# Shaping a minibinder against serine–tRNA ligase

The target was serine–tRNA ligase from Alphaproteobacteria: MSATALREEASDPSPSASHALHGSDRIWPETNCYVDLWIELLHGRGLVPEAMLGFTLRQDFEGDQFTFFKPPPGDIERLYGLSIQELAIFESLEAHAGVQVARGCPVLVEVDAIHLPDTVGTTYGREHGKTTIGILGLDAGERRLDYLHNAGRFRLQGGDYDGIFAAGILFPYAEFVKPVGPPLTPDDLPRAALDLLRHHRRFAPRTNPILAFRDALAERVEVLVQNPLSVFHGYAFNTTRQLGANFELLGSHLAWLDSHGVADMSSGSELAQKLAAEAKAFQFQLARAFGRHNATGLCQRLDGLAGTYDAVFAALDRALS

The starting design was a helical minibinder of 63 residues: SMREIDDLFYEFFENYSRSSSKEVLIELLEVLIDMVRNNPDLPEEIKEEMLEFLEDMLEKFRS

The two are predicted to dock like this:
Amino acid sequence: MSATALREEASDPSPSASHALHGSDRIWPETNCYVDLWIELLHGRGLVPEAMLGFTLRQDFEGDQFTFFKPPPGDIERLYGLSIQELAIFESLEAHAGVQVARGCPVLVEVDAIHLPDTVGTTYGREHGKTTIGILGLDAGERRLDYLHNAGRFRLQGGDYDGIFAAGILFPYAEFVKPVGPPLTPDDLPRAALDLLRHHRRFAPRTNPILAFRDALAERVEVLVQNPLSVFHGYAFNTTRQLGANFELLGSHLAWLDSHGVADMSSGSELAQKLAAEAKAFQFQLARAFGRHNATGLCQRLDGLAGTYDAVFAALDRALS
Amino acid sequence: SMREIDDLFYEFFENYSRSSSKEVLIELLEVLIDMVRNNPDLPEEIKEEMLEFLEDMLEKFRS
């Protein structure tokens, strides 16, 4: 498939609906801004985002937070023929992003959420916040930007455009997405995804990360829950949400592999979904502990989640053997 | 949908952080409670934990 054909497929407007991984039946309809962006970028190109999700096996507890994983560039290239390249910004973000978008290469860039109208009700016009968008279209003359953010595709214009490109202290980190070959065929894709899952299994945490979370939480929970409920939101995003969303994505990956007959993943998929639901329930138990300023019995609830984590990997190891 | 519930839940936290009036917070909580109670697709364990939190907060603001 030629680079022109790949570029045209990538620029074809998506139907009005987000990918099923962001559907109404999800326990975690949004996960983190980078993974959600990639799901919709691939979806918009008619590709299969479920195939890249083997990396979710590697999530660990990083001392005070769960890993904020990004799809590895090597996985993206192997599965979809897309190369992720760093975009140097030395004149202006607007100018350099414009060049790449004109070449048919989306630009992934950290921006200030205060300028993003899709965040109305939270940060738009109110609060500075770092987030990643995927620029799909840029028209400097009309001061208009077409972009992916989280689970959606949006447009901004005028003052919001000016704000996105206004100079801060430093230029933001930026990447561009370059088609370098055809995606794998539907026949080859599930086997390649299984190979990547086997690879990631070798590098999954050596010890149960939910037990590490439990121990870290136990050290601080009495002080933590004395903070206002507003503090809960940031803590939960980096702990319960990352854990739950990660395992829901793994569950979808394993179900997708199972549906293609390359491995018997039904048990592992069901257990990963169970863990995702248990994490959501725990998030509200944590919210209640903040609201009541009382964490009695909270950390013990993580023993159940840790048991489900072990069951996921036991089922996975049987399926991969 | 869980997305609609999550969106309203985040709206509640934002209004709480801005110190919006008790009346605004109570209205958000009442809409959320109704939405959670009437969602047939929400897993029961999650529904129970959501309602426990939401009803605690509603009681707190009304007393």

The site combined a nonpolar patch, formed by target Leu229, Phe232 and Phe284, with charged surroundings. Target Lys280, Arg288 and Arg292 ran along a helix, while loops supplied Ile27, Pro29, Glu30, Arg126 and Glu127. The binder approached mainly through helices 1 and 3.

Nothing was measured experimentally; structures and binding effects alike were computational predictions. Each step made one or more swaps in the template, meaning the best design up to that point, and was judged against it.

## The end of helix 3

Step 1, Asp56→Gln, was computed to be unfavorable. Binder Asp56 had formed a salt bridge with target Arg292. Glutamine still lay against that arginine and hydrogen-bonded to it, but carried no charge. A neutral partner was probably a poor substitute for a carboxylate on this basic stretch of the target, and the template kept its aspartate.

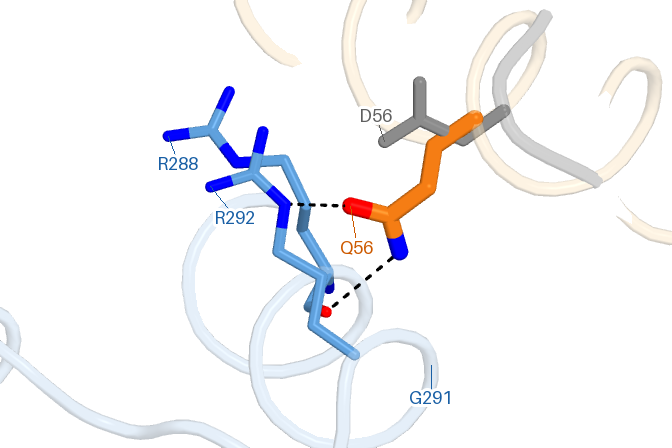
Binder Asp56→Gln, with the old side chain in gray, the new one in orange, and target Arg288, Gly291 and Arg292 in blue. Each close-up shows one of several predicted models, with close polar atoms joined by dashes; the text follows the consensus of the predictions, so the two can differ.

Step 2 made the neighboring swap Met57→Leu, which was also computed to be unfavorable. Both side chains rested against target Leu229, so the contacts did not explain the difference. Branched leucine may have fitted less comfortably than flexible methionine, which stayed.

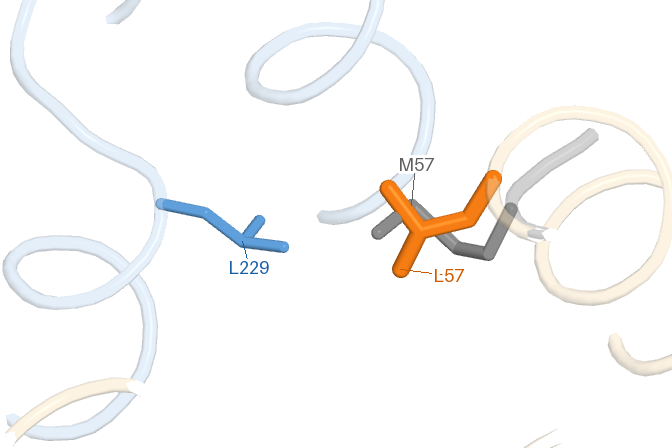
Binder Met57→Leu beside target Leu229.

## Helix 1 and the target loops

In step 3, the combination Met2→Tyr/Glu14→Asn/Tyr16→Gln was computed to be unfavorable and was dropped. Binder Tyr2 kept methionine's contacts with target Ile27, Pro29 and Lys280 and added Arg26. Binder Asn14 removed a negative charge near target Glu127 but only grazed Thr122, while binder Gln16 still met target Leu229. Elsewhere, binder Pro43 and Ile46 lost their packing against target Ile27. That loss may have outweighed the gains, though no single swap could be blamed.

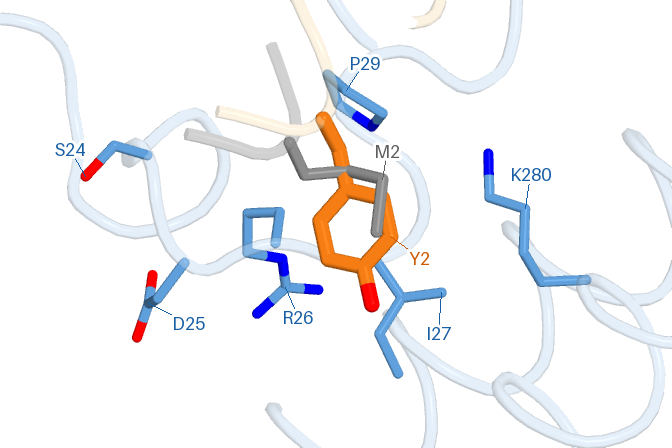
Binder Met2→Tyr among target Arg26, Ile27, Pro29 and Lys280.

Asp7→Arg, in step 4, was computed to be favorable. The binder's aspartate had made no lasting contact with the target, whereas the longer, positive arginine reached target Glu30 and formed a salt bridge. It also came near the target's own Arg7, but the attraction apparently outweighed this repulsion. The swap entered the template.

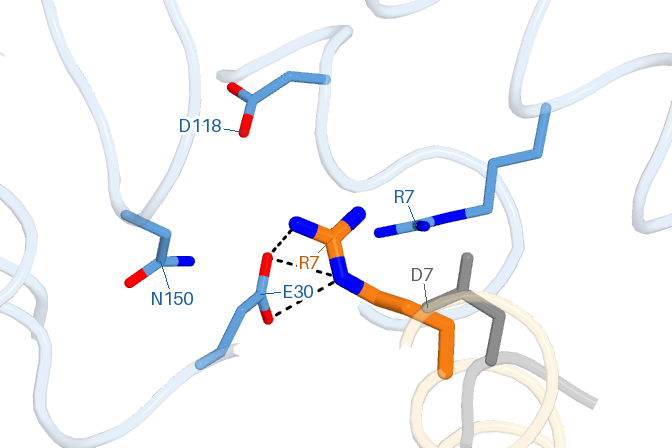
Binder Asp7→Arg with target Arg7, Glu30, Asp118 and Asn150.

## Helix 3 and the target arginines

Step 5 introduced Glu52→Leu, and the effect was computed to be favorable. Binder Glu52 had both packed against target Arg288 and formed a salt bridge with it; leucine kept only the packing. Binder Glu49 also lost its salt bridge to that arginine, binder Phe53 its packing there, and binder Arg3 its packing against target Glu30.

These losses offered no obvious reason for an improvement. One possibility was that leucine suited the hydrocarbon stem of arginine while easing the crowding of negative charges on helix 3. Leu52 was carried forward alongside Arg7 in the binder.

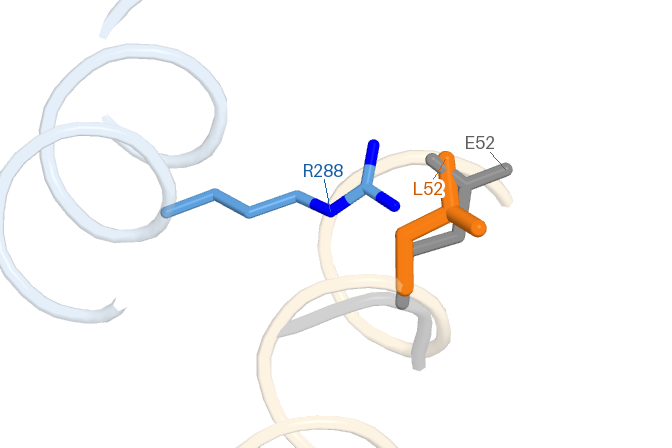
Binder Glu52→Leu beside target Arg288.

For step 6, Asp56→Asn, the result was computed to be strongly unfavorable. In this template, binder Asp56 formed salt bridges with target Arg288 and Arg292, but asparagine merely brushed Arg292. Binder Glu49 and Phe53 recovered their contacts with target Arg288, and binder Lys60 hydrogen-bonded to the backbone of target Gly291, yet these gains did not compensate. Asparagine is nearly the size of aspartate, so this result and the earlier glutamine swap both pointed to a need for negative charge. Asp56 remained.

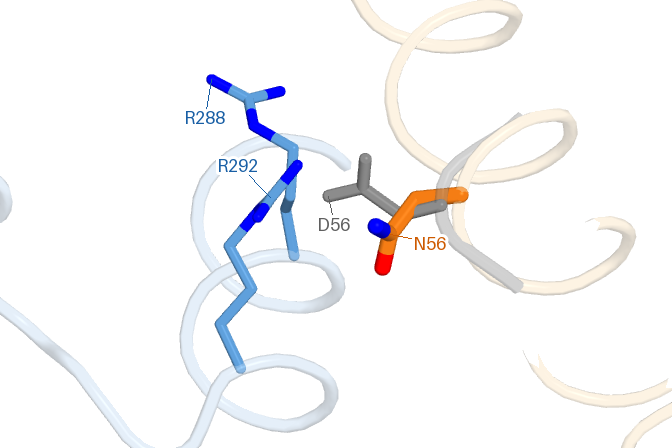
Binder Asp56→Asn with target Arg288 and Arg292.

## Opposite target Glu127

Step 7, Glu14→Trp, was computed to be roughly neutral. On helix 1, binder Glu14 had sat close to the like charge of target Glu127. Tryptophan instead lay against target Arg126 and Glu127. Binder Tyr10 gained a hydrogen bond to target Glu127, and binder Glu11 a salt bridge to target Arg126. However, binder Arg3 parted from target His22, and binder Phe13 from target His233. Gains and losses may have canceled, and the template was unchanged.

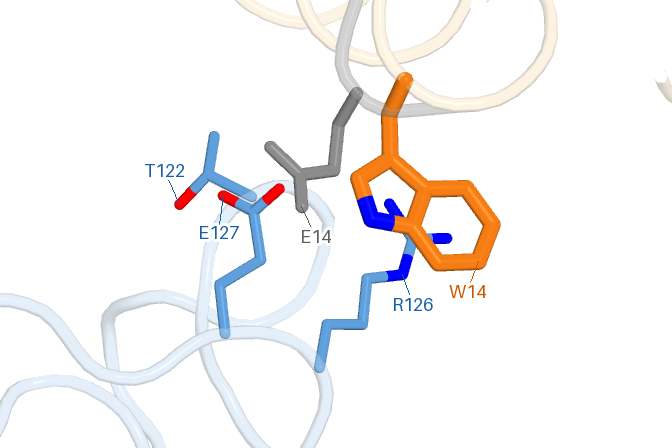
Binder Glu14→Trp near target Thr122, Arg126 and Glu127.

## The nonpolar patch

The swap in step 8, Met50→Gln, was computed to be unfavorable. From helix 3, both side chains contacted target Phe284. Their reach is similar, but an amide is more costly to withdraw from water than methionine's thioether, which probably made glutamine a poorer neighbor for the aromatic ring. Methionine was retained.

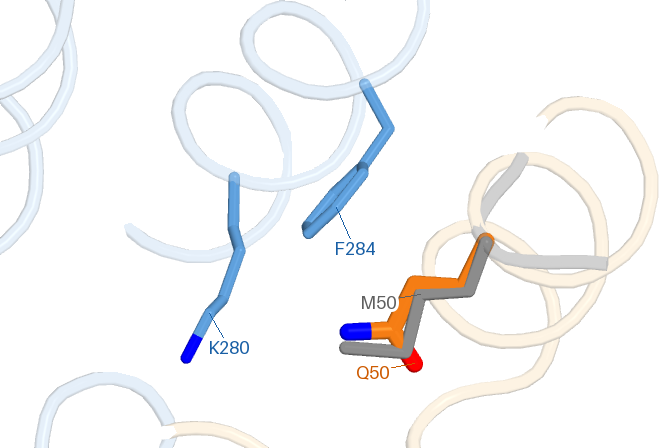
Binder Met50→Gln with target Lys280 and Phe284.

Phe13→Pro followed in step 9 and was computed to be strongly unfavorable. Binder Phe13 had spanned target Leu229, Phe232 and His233, whereas proline reached only Leu229. Binder Phe9 picked up target Phe232 and Ala287, but binder Met2, Arg3 and Tyr10 lost packing against the target loops. Proline both removed a broad ring and took a backbone hydrogen-bond donor out of helix 1, and either could have contributed. The template kept Phe13.

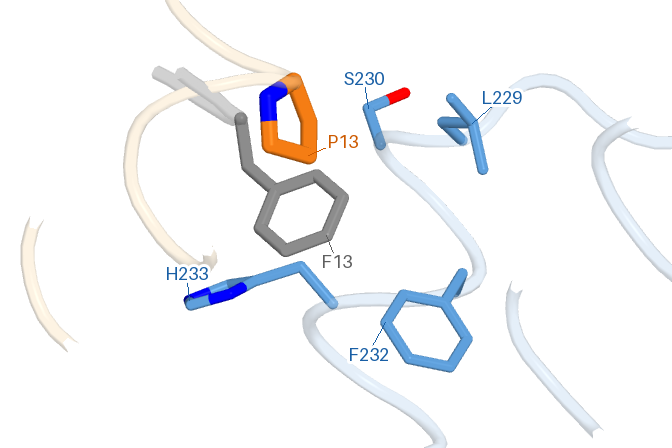
Binder Phe13→Pro facing target Leu229, Ser230, Phe232 and His233.

## Helix 3 along target Ala281 and Gln285

Step 10 tested Glu45→Asp, which was computed to make little difference. Binder Glu45 had only skimmed target Ala277 and Ala281, and the shorter aspartate made no persistent contact. There was apparently little to lose at this edge of the interface, and the swap was not adopted.

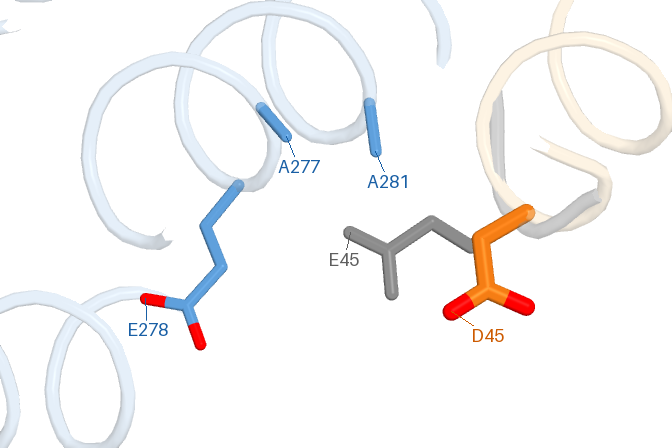
Binder Glu45→Asp near target Ala277, Glu278 and Ala281.

Together, the swaps of step 11, Asn15→His/Glu49→Thr/Phe53→Gln, were computed to be unfavorable by a large margin. On helix 1, binder His15 lost asparagine's faint contact with target Arg126. Binder Thr49 stayed against target Ala281 and Gln285 but lacked glutamate's hydrogen bond to Gln285. Binder Phe53 had covered target Leu229 and Ala287, while its replacement lay against Phe284, Gln285 and Arg288.

The whole binder also shifted, and its Arg7 lost the salt bridge to target Glu30. Removing an aromatic anchor was a plausible cause, but the step did not separate that from the other swaps. None was kept.

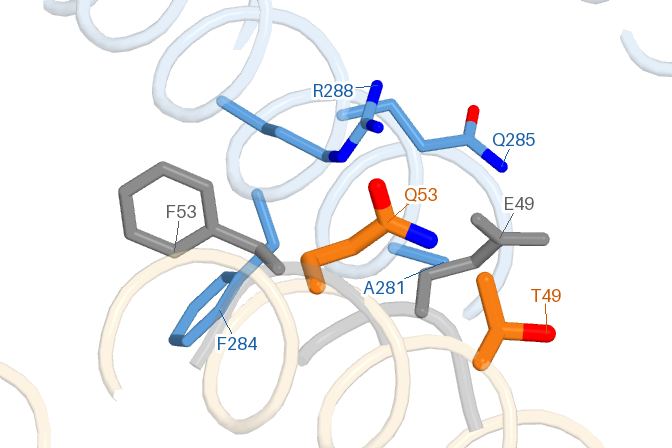
Binder Phe53→Gln and Glu49→Thr with target Ala281, Phe284, Gln285 and Arg288, the old binder superimposed on the new pose.

## The middle of helix 1

Step 12 combined Tyr10→Asp/Glu11→Gln/Glu14→Tyr and was computed to be favorable. Binder Tyr10 had packed against target Thr122 and His233, whereas aspartate hydrogen-bonded to His233. Binder Gln11 settled against target Gly121, which glutamate had scarcely reached. Binder Tyr14 laid its ring against target Thr122 and Glu127, replacing an acid that had faced another acid.

Better polar pairing and closer packing may both have helped. Relief of repulsion was not clearly sufficient, since tryptophan at position 14 had also provided it with no net benefit. The credit therefore belonged to the group, and all three swaps joined the template.

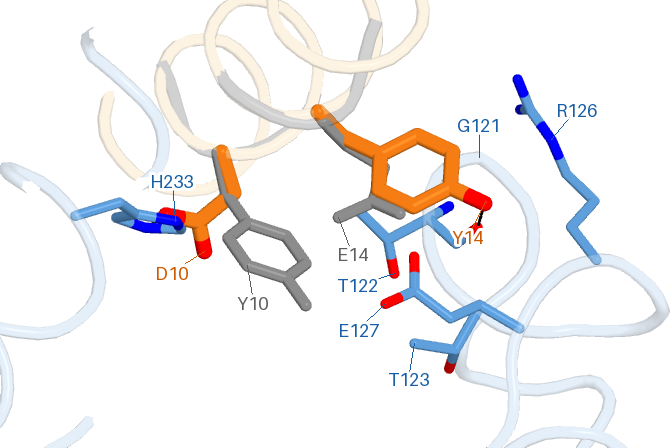
Binder Glu14→Tyr and Tyr10→Asp with target Gly121, Thr122, Glu127 and His233.

## The rim of the interface

In step 13, Tyr16→Ala/Arg18→Lys/Glu45→Ser was computed to be about even with the template. Binder Arg18 had stood near the positive target Arg126, while lysine formed a salt bridge with target Glu127. The small binder residues Ala16 and Ser45 retained only glancing contact with target Leu229 and Ala281, respectively, and binder Met57 moved from target Leu229 to Gly291. Improved charge pairing may have offset thinner packing. The template stayed as it was.

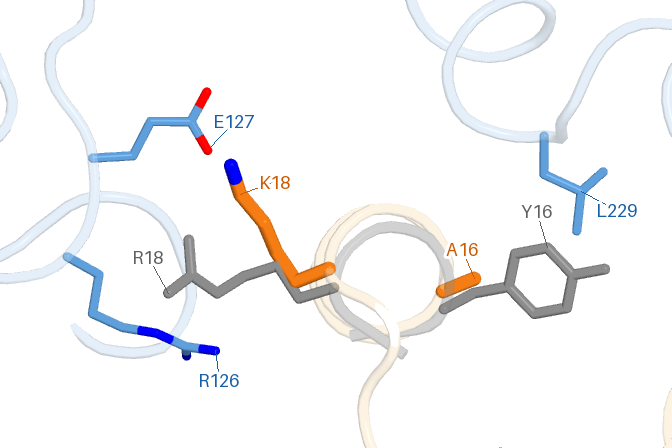
Binder Arg18→Lys and Tyr16→Ala with target Arg126, Glu127 and Leu229.

Met2→Ile/Asp41→His/Met57→Gln, in step 14, was computed to be essentially neutral. Binder Ile2 preserved the nonpolar contacts with target Ile27 and Pro29. In a binder loop, His41 reached target Ser24 and Asp25, where aspartate had found no stable partner. Binder Gln57 only brushed target Leu229 and Gly291, giving up methionine's firmer contact with Leu229. The new loop contact may have balanced that loss, and these swaps were not carried forward.

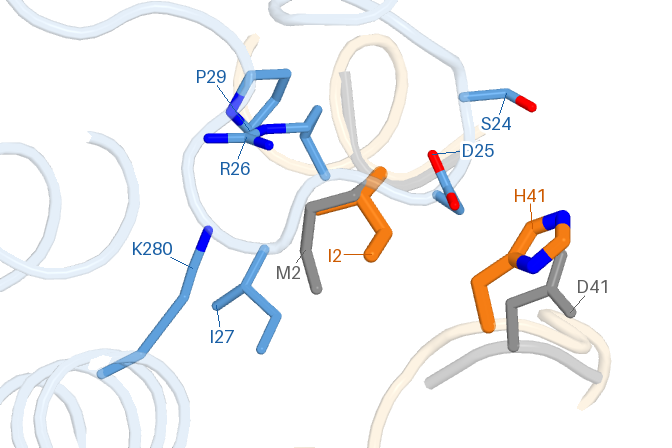
Binder Met2→Ile and Asp41→His near target Ser24, Asp25, Ile27 and Pro29.

## The interface as a whole

The best design carried Asp7→Arg/Tyr10→Asp/Glu11→Gln/Glu14→Tyr/Glu52→Leu and was computed to be far more favorable than the start, with a confidently predicted interface. In that model, helix 2 also took part: binder Leu28 met target Leu6, binder Val31 met target Ala3 and Arg7, and binder Asp34 formed a salt bridge with target Arg7.

Its sequence was: SMREIDRLFDQFFYNYSRSSSKEVLIELLEVLIDMVRNNPDLPEEIKEEMLLFLEDMLEKFRS

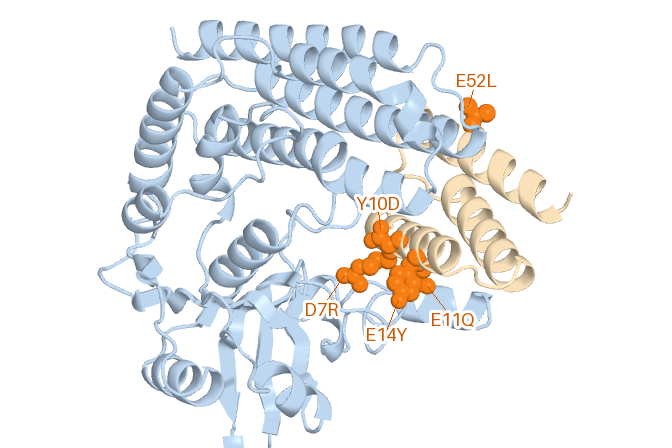
The whole final complex, with the target in pale blue, the binder in pale orange and side chains that differ from the start as orange spheres.

The predictions favored a nonpolar center, with binder Phe9, Phe13, Met50, Phe53 and Met57 covering the patch around target Leu229, Phe232 and Phe284. Around it, they favored an acid at binder position 56 facing target Arg288 and Arg292, leucine at 52 against target Arg288, and arginine at 7 reaching target Glu30. Binder Asp10, Gln11 and Tyr14 were favored as a set, supplying a hydrogen bond to target His233 and packing against the neighboring loop.

Binder position 45 appeared tolerant, as did 18 and 41, although those two were changed only in combinations. The changes to avoid, according to the predictions, were a neutral amide at 56, proline at 13, glutamine at 50, leucine at 57, and the combination that removed Phe53 together with Glu49's hydrogen bond.